Interviewer: The binder covers a patch of strands, loops and a short helix, rich in lysine and arginine, on the transcriptional regulator MraZ from candidate division Zixibacteria.

The target sequence is: MTAFKGTYKYSVDEKGRVNIPAKFRKSTSSTTHDVFVLTRGLEGCLFVYPVEEWEKVEEKLKRLEFTQKKTRLFERHLLPNASDAVLDRQGRITIPTNLLEFARIKKEVLILGVLERIEIWDPEIYNQYLASAEKTYEEIAEELFRPEE

The starting 69-residue minibinder is: SPEVESQLAYIEDEVLTLPFEELKSERPNYESIAAEYPELAPLVSKLLDAFDNGGSPETAKQILKDFEQ

Predicted complex (target, then binder):
Amino acid sequence: MTAFKGTYKYSVDEKGRVNIPAKFRKSTSSTTHDVFVLTRGLEGCLFVYPVEEWEKVEEKLKRLEFTQKKTRLFERHLLPNASDAVLDRQGRITIPTNLLEFARIKKEVLILGVLERIEIWDPEIYNQYLASAEKTYEEIAEELFRPEE
Amino acid sequence: SPEVESQLAYIEDEVLTLPFEELKSERPNYESIAAEYPELAPLVSKLLDAFDNGGSPETAKQILKDFEQ
Repeated sequence: MTAFKGTYKYSVDEKGRVNIPAKFRKSTSSTTHDVFVLTRGLEGCLFVYPVEEWEKVEEKLKRLEFTQKKTRLFERHLLPNASDAVLDRQGRITIPTNLLEFARIKKEVLILGVLERIEIWDPEIYNQYLASAEKTYEEIAEELFRPEE
Repeated sequence: SPEVESQLAYIEDEVLTLPFEELKSERPNYESIAAEYPELAPLVSKLLDAFDNGGSPETAKQILKDFEQ
């Protein structure tokens, strides 16, 4: 699978449908290439995974300590609100109402390629998220790639 | 309408970014768009004609440019 990257801006229609860029649709190598998993994201977005990438997320979740309250709380927010997103003939997925409300999507969306996943953001929420960052891109990069001693 | 503008943006992104052979594979998609959004039917018709009649990436870009003027 080729990593997702790039940004697109489309609108959700009255039925909650939005196009997935052809580059993202064509970069999956899954036998179920017309099916994605749509979930709550972090910082107020939605995550969209190819099925094979979602399976990796599930394996990580299975390794969490079930007996911890924070694990159960996280899983109860994530999994009951996850759904399959099947591409239609026009290359669109349908975003369920509960996820539109979670992400506070009004009409326009930014569709981001972020390595193994796609992210869907309301543009105003995304701008607020970026504006609230205390560190610059350069500062974050230095921290993440700083050699450990 | 926001929906028509979004579909136009989607077609535009594909014309500007996809290899022409991948663009041609979008024919069923574009036919469906033209059926649902008649305002885009003239654009789609010209793109499909270009696919059938030896068009090039430049042909598709010119069709898009002409439609948006």

How do they meet?

Designer: The binder's first helix runs past target Ser11, Tyr10 and Asn19 toward Ala22. Its second reaches from target Arg25 and Lys26 to Gln90, Arg17 and Arg92. All structures and changes in binding here are computed, not measured.

Interviewer: Is the E26S candidate worse at binding than the parent sequence, our best design so far?

Designer: Yes, it is predicted to be worse. Binder Glu26, in the second helix, forms salt bridges with target Arg25 and Lys26. Serine is short and uncharged, which may explain why no reliable bound arrangement emerges.

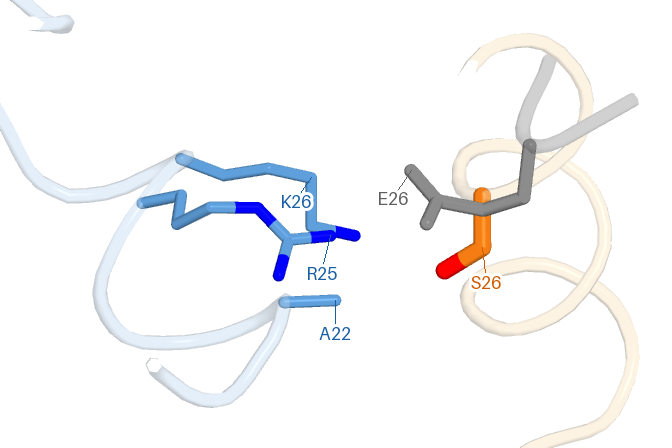
E26S near target Ala22, Arg25 and Lys26, with the old side chain gray, the new one orange and target residues blue. Throughout, dashed lines are the polar contacts of just the one model drawn; the description keeps to bonds found in a majority of the models.

Interviewer: What would you expect D13E to do to binding?

Designer: Probably nothing. In the first helix, binder Asp13 rests against target Tyr8 and Tyr10, hydrogen-bonding to the latter. The longer glutamate keeps only the Tyr10 packing. The binder shifts, and its Glu3 trades a salt bridge with target Lys107 for bridges with Lys15 and Arg17, so gains may offset losses.

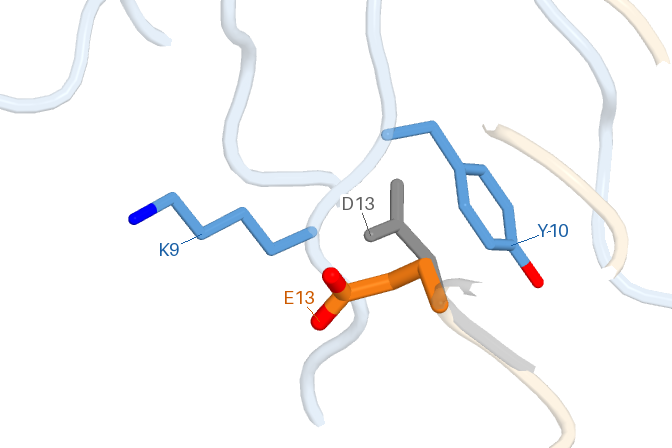
D13E beside target Lys9 and Tyr10, with the old binder laid onto the new pose.

Interviewer: Would E36A be preferred over the parent sequence?

Designer: No, the parent is predicted to bind better. Binder Glu36, in the second helix, pairs with target Arg17 and Arg92 and hydrogen-bonds to Gln90, though it lies near the target's negative Asp13. Alanine has no polar group to offer this charged patch and makes no lasting contact.

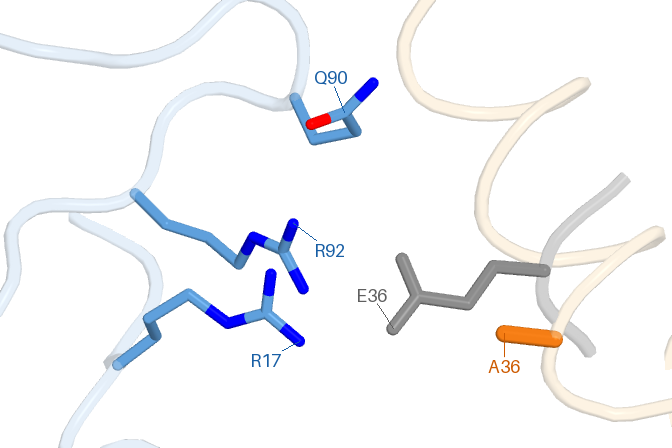
E36A with target Arg17, Gln90 and Arg92.

Interviewer: Suppose E36I goes in. What happens?

Designer: Predicted binding falls sharply, and the binder cannot be placed with confidence. A branched hydrocarbon probably suits these polar surroundings poorly.

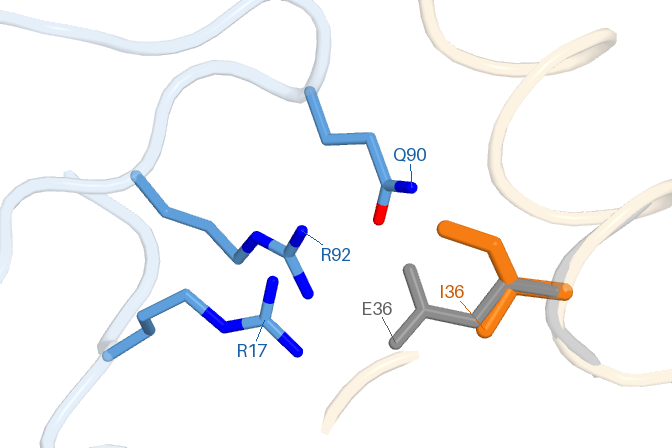
E36I laid onto the earlier pose, near target Arg17, Gln90 and Arg92.

Interviewer: Is L18A worse than the parent sequence?

Designer: Yes, in the prediction. Binder Leu18, in the loop between the first two helices, leans on target Ala22. Alanine loses that contact, presumably for lack of reach, and binder Asp13 stops packing against target Tyr10.

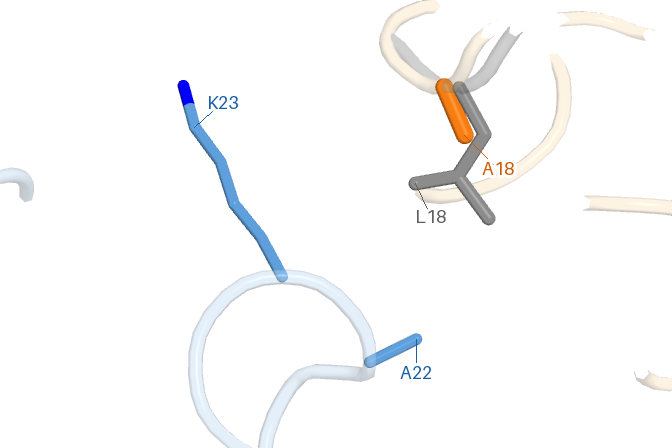
L18A beside target Ala22 and Lys23.

Interviewer: What do you expect from S25H?

Designer: Probably no change in binding. Binder Ser25, in the second helix, hydrogen-bonds to target Lys26, while histidine finds no steady partner. That bond seems to contribute little.

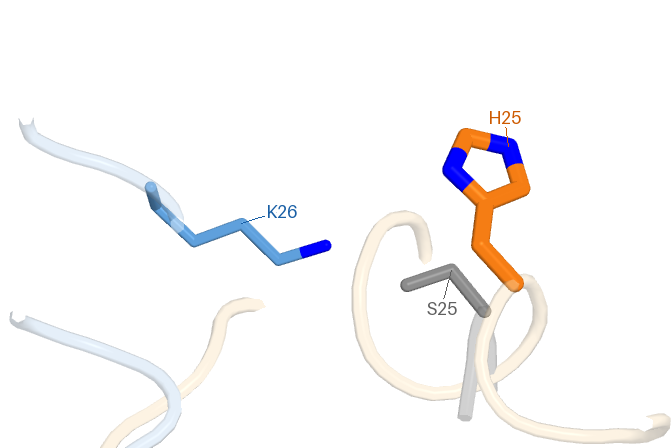
S25H with target Lys26.

Interviewer: Would E3M be preferred for engaging the target?

Designer: Yes, it is predicted to bind better, and it becomes the parent sequence. Early in the first helix, binder Glu3 forms a salt bridge with target Lys107, but also sits against target Asp13 and near Glu14. Methionine packs against target Ser11 and Asp13. Neutral packing beside those acids plausibly outweighs the lost bridge.

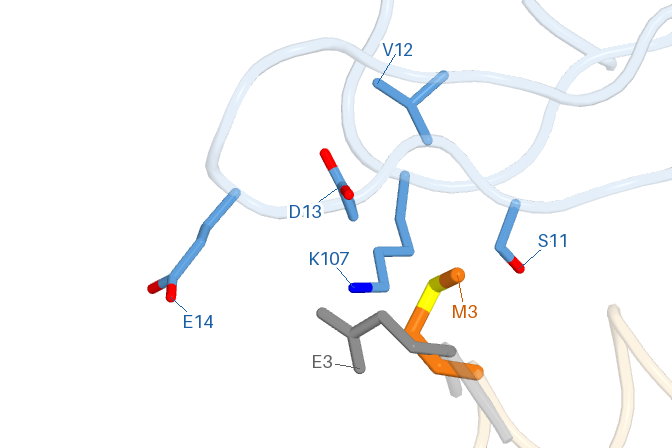
E3M among target Ser11, Val12, Asp13, Glu14 and Lys107.

Interviewer: What happens if E14R is added?

Designer: Modelled binding drops steeply. Binder Glu14, in the first helix, touches target Ala22 and pairs with Arg25. With arginine there is no dependable bound structure, probably because attraction turns into repulsion.

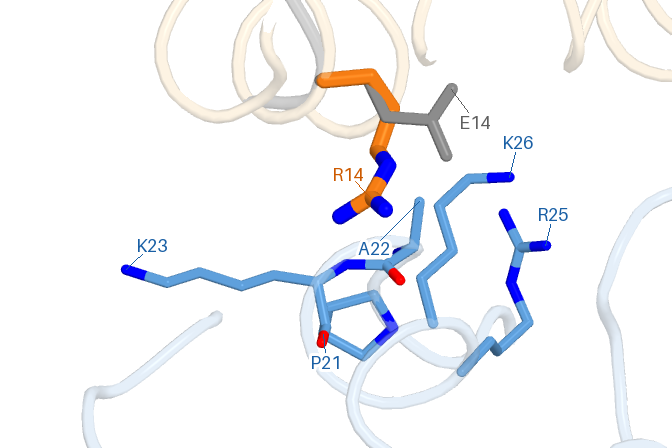
E14R laid onto the earlier pose, near target Ala22, Arg25 and Lys26.

Interviewer: Is the Q7L candidate worse?

Designer: No, it is predicted to be equivalent. Binder Gln7, in the first helix, hydrogen-bonds to target Asn19, which leucine only grazes. New hydrogen bonds from binder Glu14 to the target's Ala22 backbone, and from the binder's Ser32 backbone to target Gln90, may compensate.

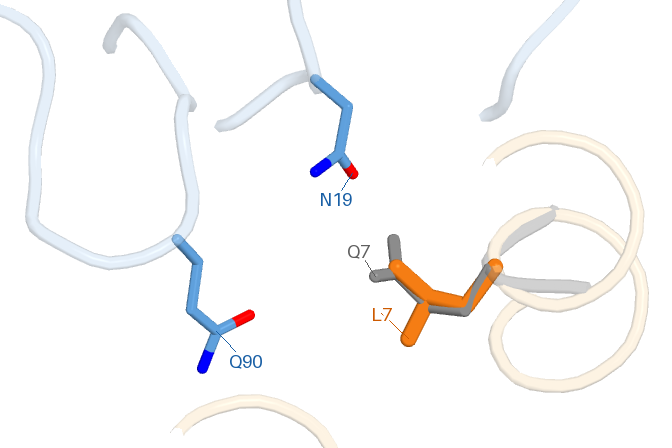
Q7L with target Asn19 and Gln90.

Interviewer: What should N29K do to binding strength?

Designer: Probably strengthen it, so it joins E3M in the parent sequence. In the second helix, binder Asn29 packs against target Gln90 and hydrogen-bonds to its backbone. Lysine keeps only the packing and brings positive charge near target Arg25. The binder's Ser32 backbone gains a hydrogen bond to Gln90, while its Tyr10 and Ser25 lose theirs to target Arg25 and Lys26. These contacts do not readily explain the predicted gain.

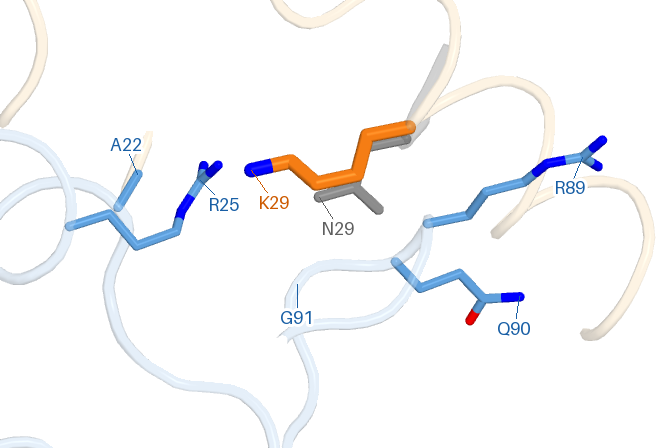
N29K near target Arg25, Arg89 and Gln90.

Interviewer: Would L18K be preferred over this parent?

Designer: No, the parent is expected to bind better. Lysine preserves the loop's contact with target Ala22 but approaches Arg25, which loses its salt bridge to binder Glu26. Taken with L18A, this suggests the position needs reach without positive charge.

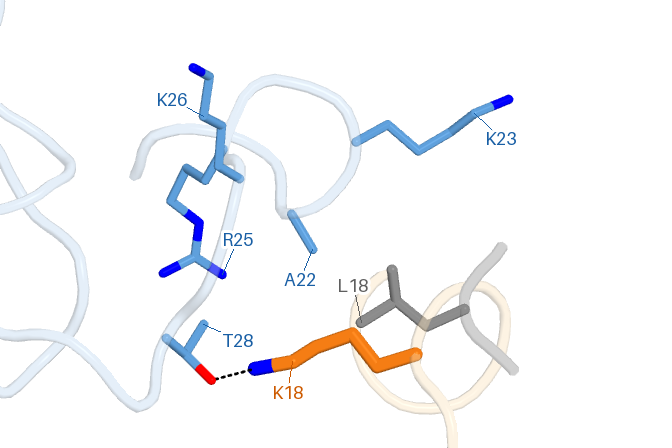
L18K beside target Ala22, Lys23, Arg25 and Lys26.

Interviewer: And if K29T is introduced?

Designer: Predicted binding decreases greatly. Like lysine, threonine lies against target Gln90. It also hydrogen-bonds to the target's Arg89 backbone and removes the charge near Arg25, which regains its bond with binder Tyr10. That all looks favorable, so the contacts leave the loss unexplained.

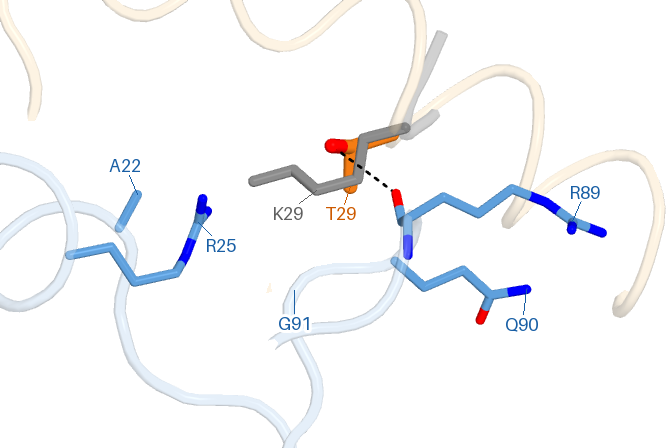
K29T near target Arg25, Arg89 and Gln90.

Interviewer: Is Q7H worse than the parent sequence?

Designer: Yes, it is computed to be worse. Histidine gives up the hydrogen bond to target Asn19, but so does leucine, so that alone is unlikely to be the cause. Although new bonds form elsewhere, binder Asp13 loses its hydrogen bond to target Tyr10, and binder Glu26 its bridge to Arg25. The wider rearrangement may be responsible.

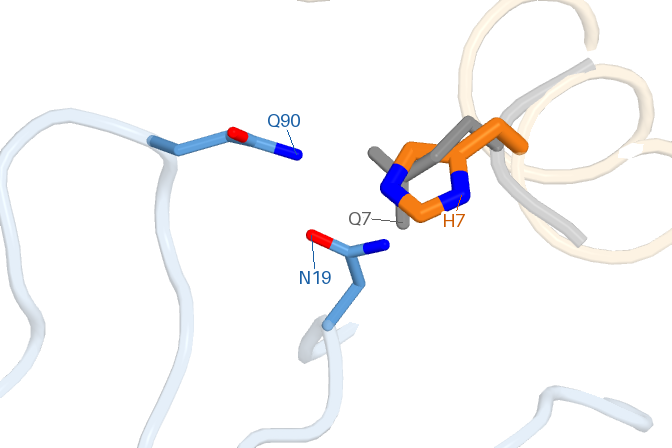
Q7H with target Asn19 and Gln90.

Interviewer: What would you expect of E36R?

Designer: Probably no change in binding. Arginine gives up the bridges to target Arg17 and Arg92 and sits near their positive charges, but it pairs with target Glu14 instead. This patch carries both charges, which may give arginine an option that alanine and isoleucine lack.

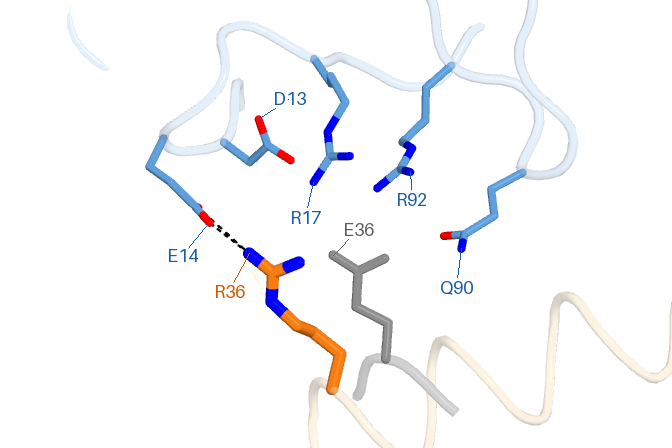
E36R among target Asp13, Glu14, Arg17 and Arg92.

Interviewer: Would the E26K candidate be preferred?

Designer: No, the parent sequence is predicted to bind far better. The bridges to target Arg25 and Lys26 vanish, and the new lysine sits near Arg25. Binder Ser32 also loses its hydrogen bonding to target Gln90. Together with E26S, this points to a preference for negative charge here.

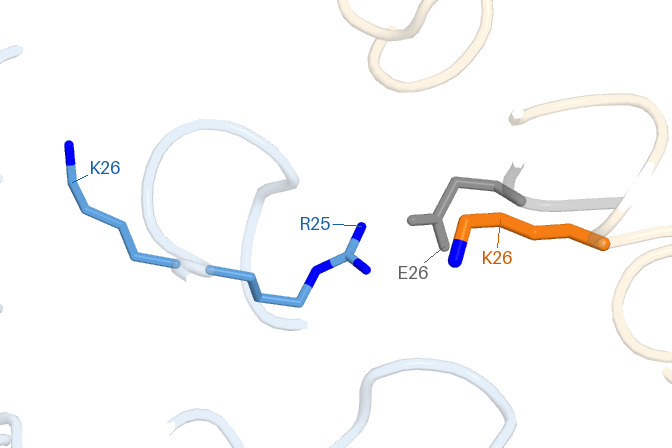
E26K with target Arg25 and Lys26.

Interviewer: Suppose the substitution is T17V. What happens?

Designer: Modelled binding stays put. At the end of the first helix, binder Thr17 only brushes target Tyr8 and Lys23. Valine settles against target Ala22 and Lys23, but binder Glu26 loses its bridge to Arg25, among other shifts, and the changes may cancel.

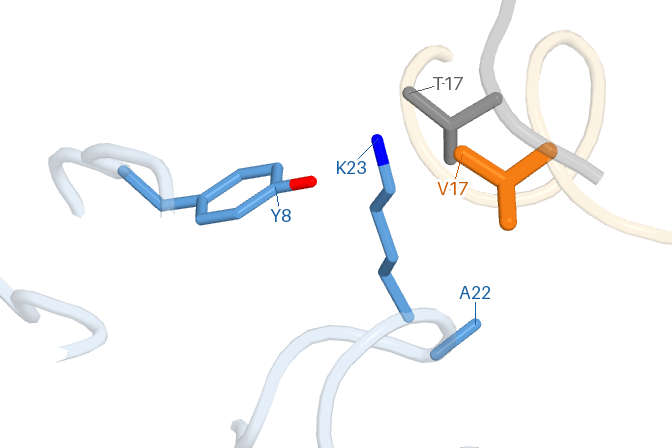
T17V beside target Tyr8, Ala22 and Lys23.

Interviewer: Is T17Y worse than the parent sequence?

Designer: No, it is predicted to be better, and it is carried forward. Tyrosine covers target Ala22 and Lys23 and also reaches Lys26. As with valine, binder Tyr10 gains hydrogen bonds to target Arg25 and the Gln90 backbone, while binder Glu26 loses its Arg25 bridge. The difference may therefore be the larger ring, which can lie along the hydrocarbon stems of lysines.

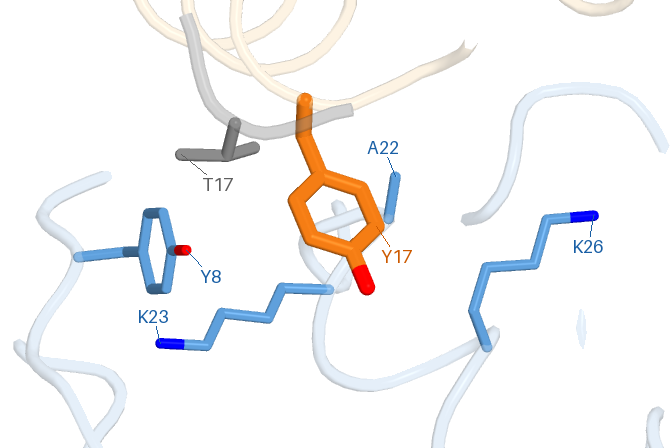
T17Y beside target Tyr8, Ala22, Lys23 and Lys26.

Interviewer: What would P28A do to binding, if anything?

Designer: Nothing much is expected. Neither proline nor alanine at this second-helix position keeps contact with the target. Binder Ser32 stops packing against target Gln90, at no apparent cost.

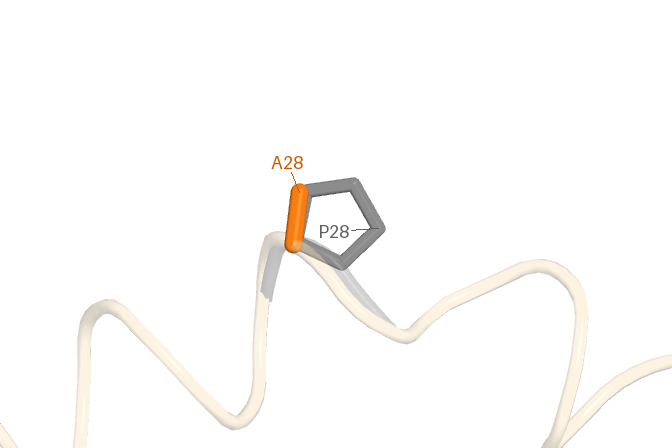
P28A, with no target residue close enough to be drawn.

Interviewer: Would E36D be preferred over the parent sequence?

Designer: No, neither is predicted to bind better. The shorter aspartate loses the bridges to target Arg17 and Arg92 but hydrogen-bonds to Gln90, which also gains contacts with binder Ser32 and Ile33. Again, those bridges seem replaceable when the side chain finds another polar partner.

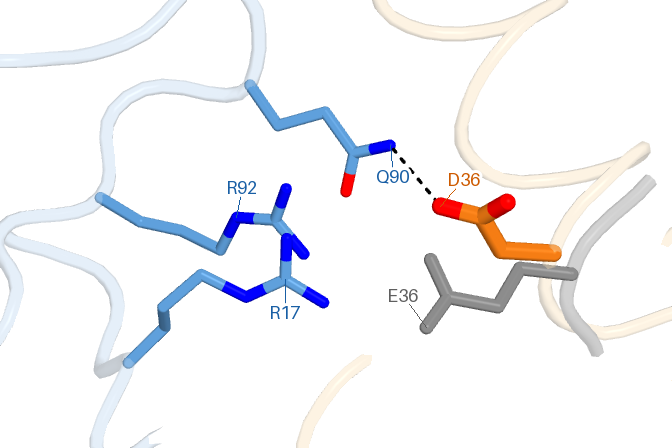
E36D with target Arg17, Gln90 and Arg92.

Interviewer: Which design is best overall?

Designer: E3M+N29K+T17Y, which is predicted to bind far better than the start, with a confidently modelled interface. Its sequence is: SPMVESQLAYIEDEVLYLPFEELKSERPKYESIAAEYPELAPLVSKLLDAFDNGGSPETAKQILKDFEQ

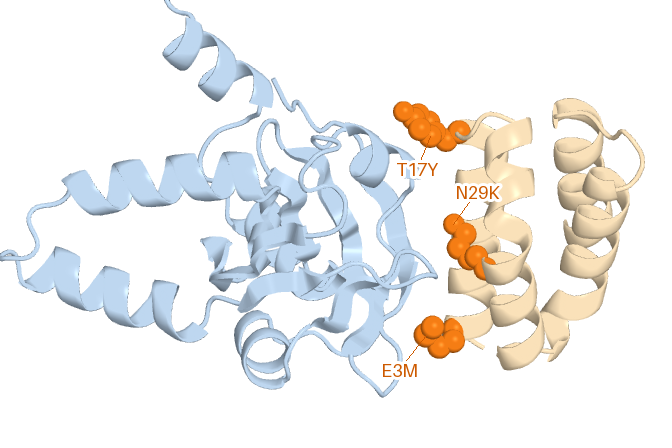
The whole final complex, with the target pale blue, the binder pale orange and the side chains of E3M+N29K+T17Y as orange spheres.

Interviewer: So what does this target want from a binder?

Designer: The predictions favor uncharged packing at both ends of the first helix: Met3 beside the target's acidic Asp13, and Tyr17, followed by loop residue Leu18, over target Ala22 and Lys26. Between them, binder Ser6, Ala9, Tyr10 and Asp13 surround target Tyr10, though the first three are never varied. Binder Gln7 bonds to target Asn19, and leucine is tolerated there.

Facing target Arg25 and Lys26, they favor glutamate at binder positions 14 and 26, although Glu26 shows no steady contact in the final model. Against target Gln90, they favor lysine at binder position 29, for unclear reasons. Position 36 appears to accept either charge, given a polar partner.

They argue against positive charge at binder positions 14, 18 and 26, small side chains at 18 and 26, nonpolar ones at 36, histidine at 7 and threonine at 29.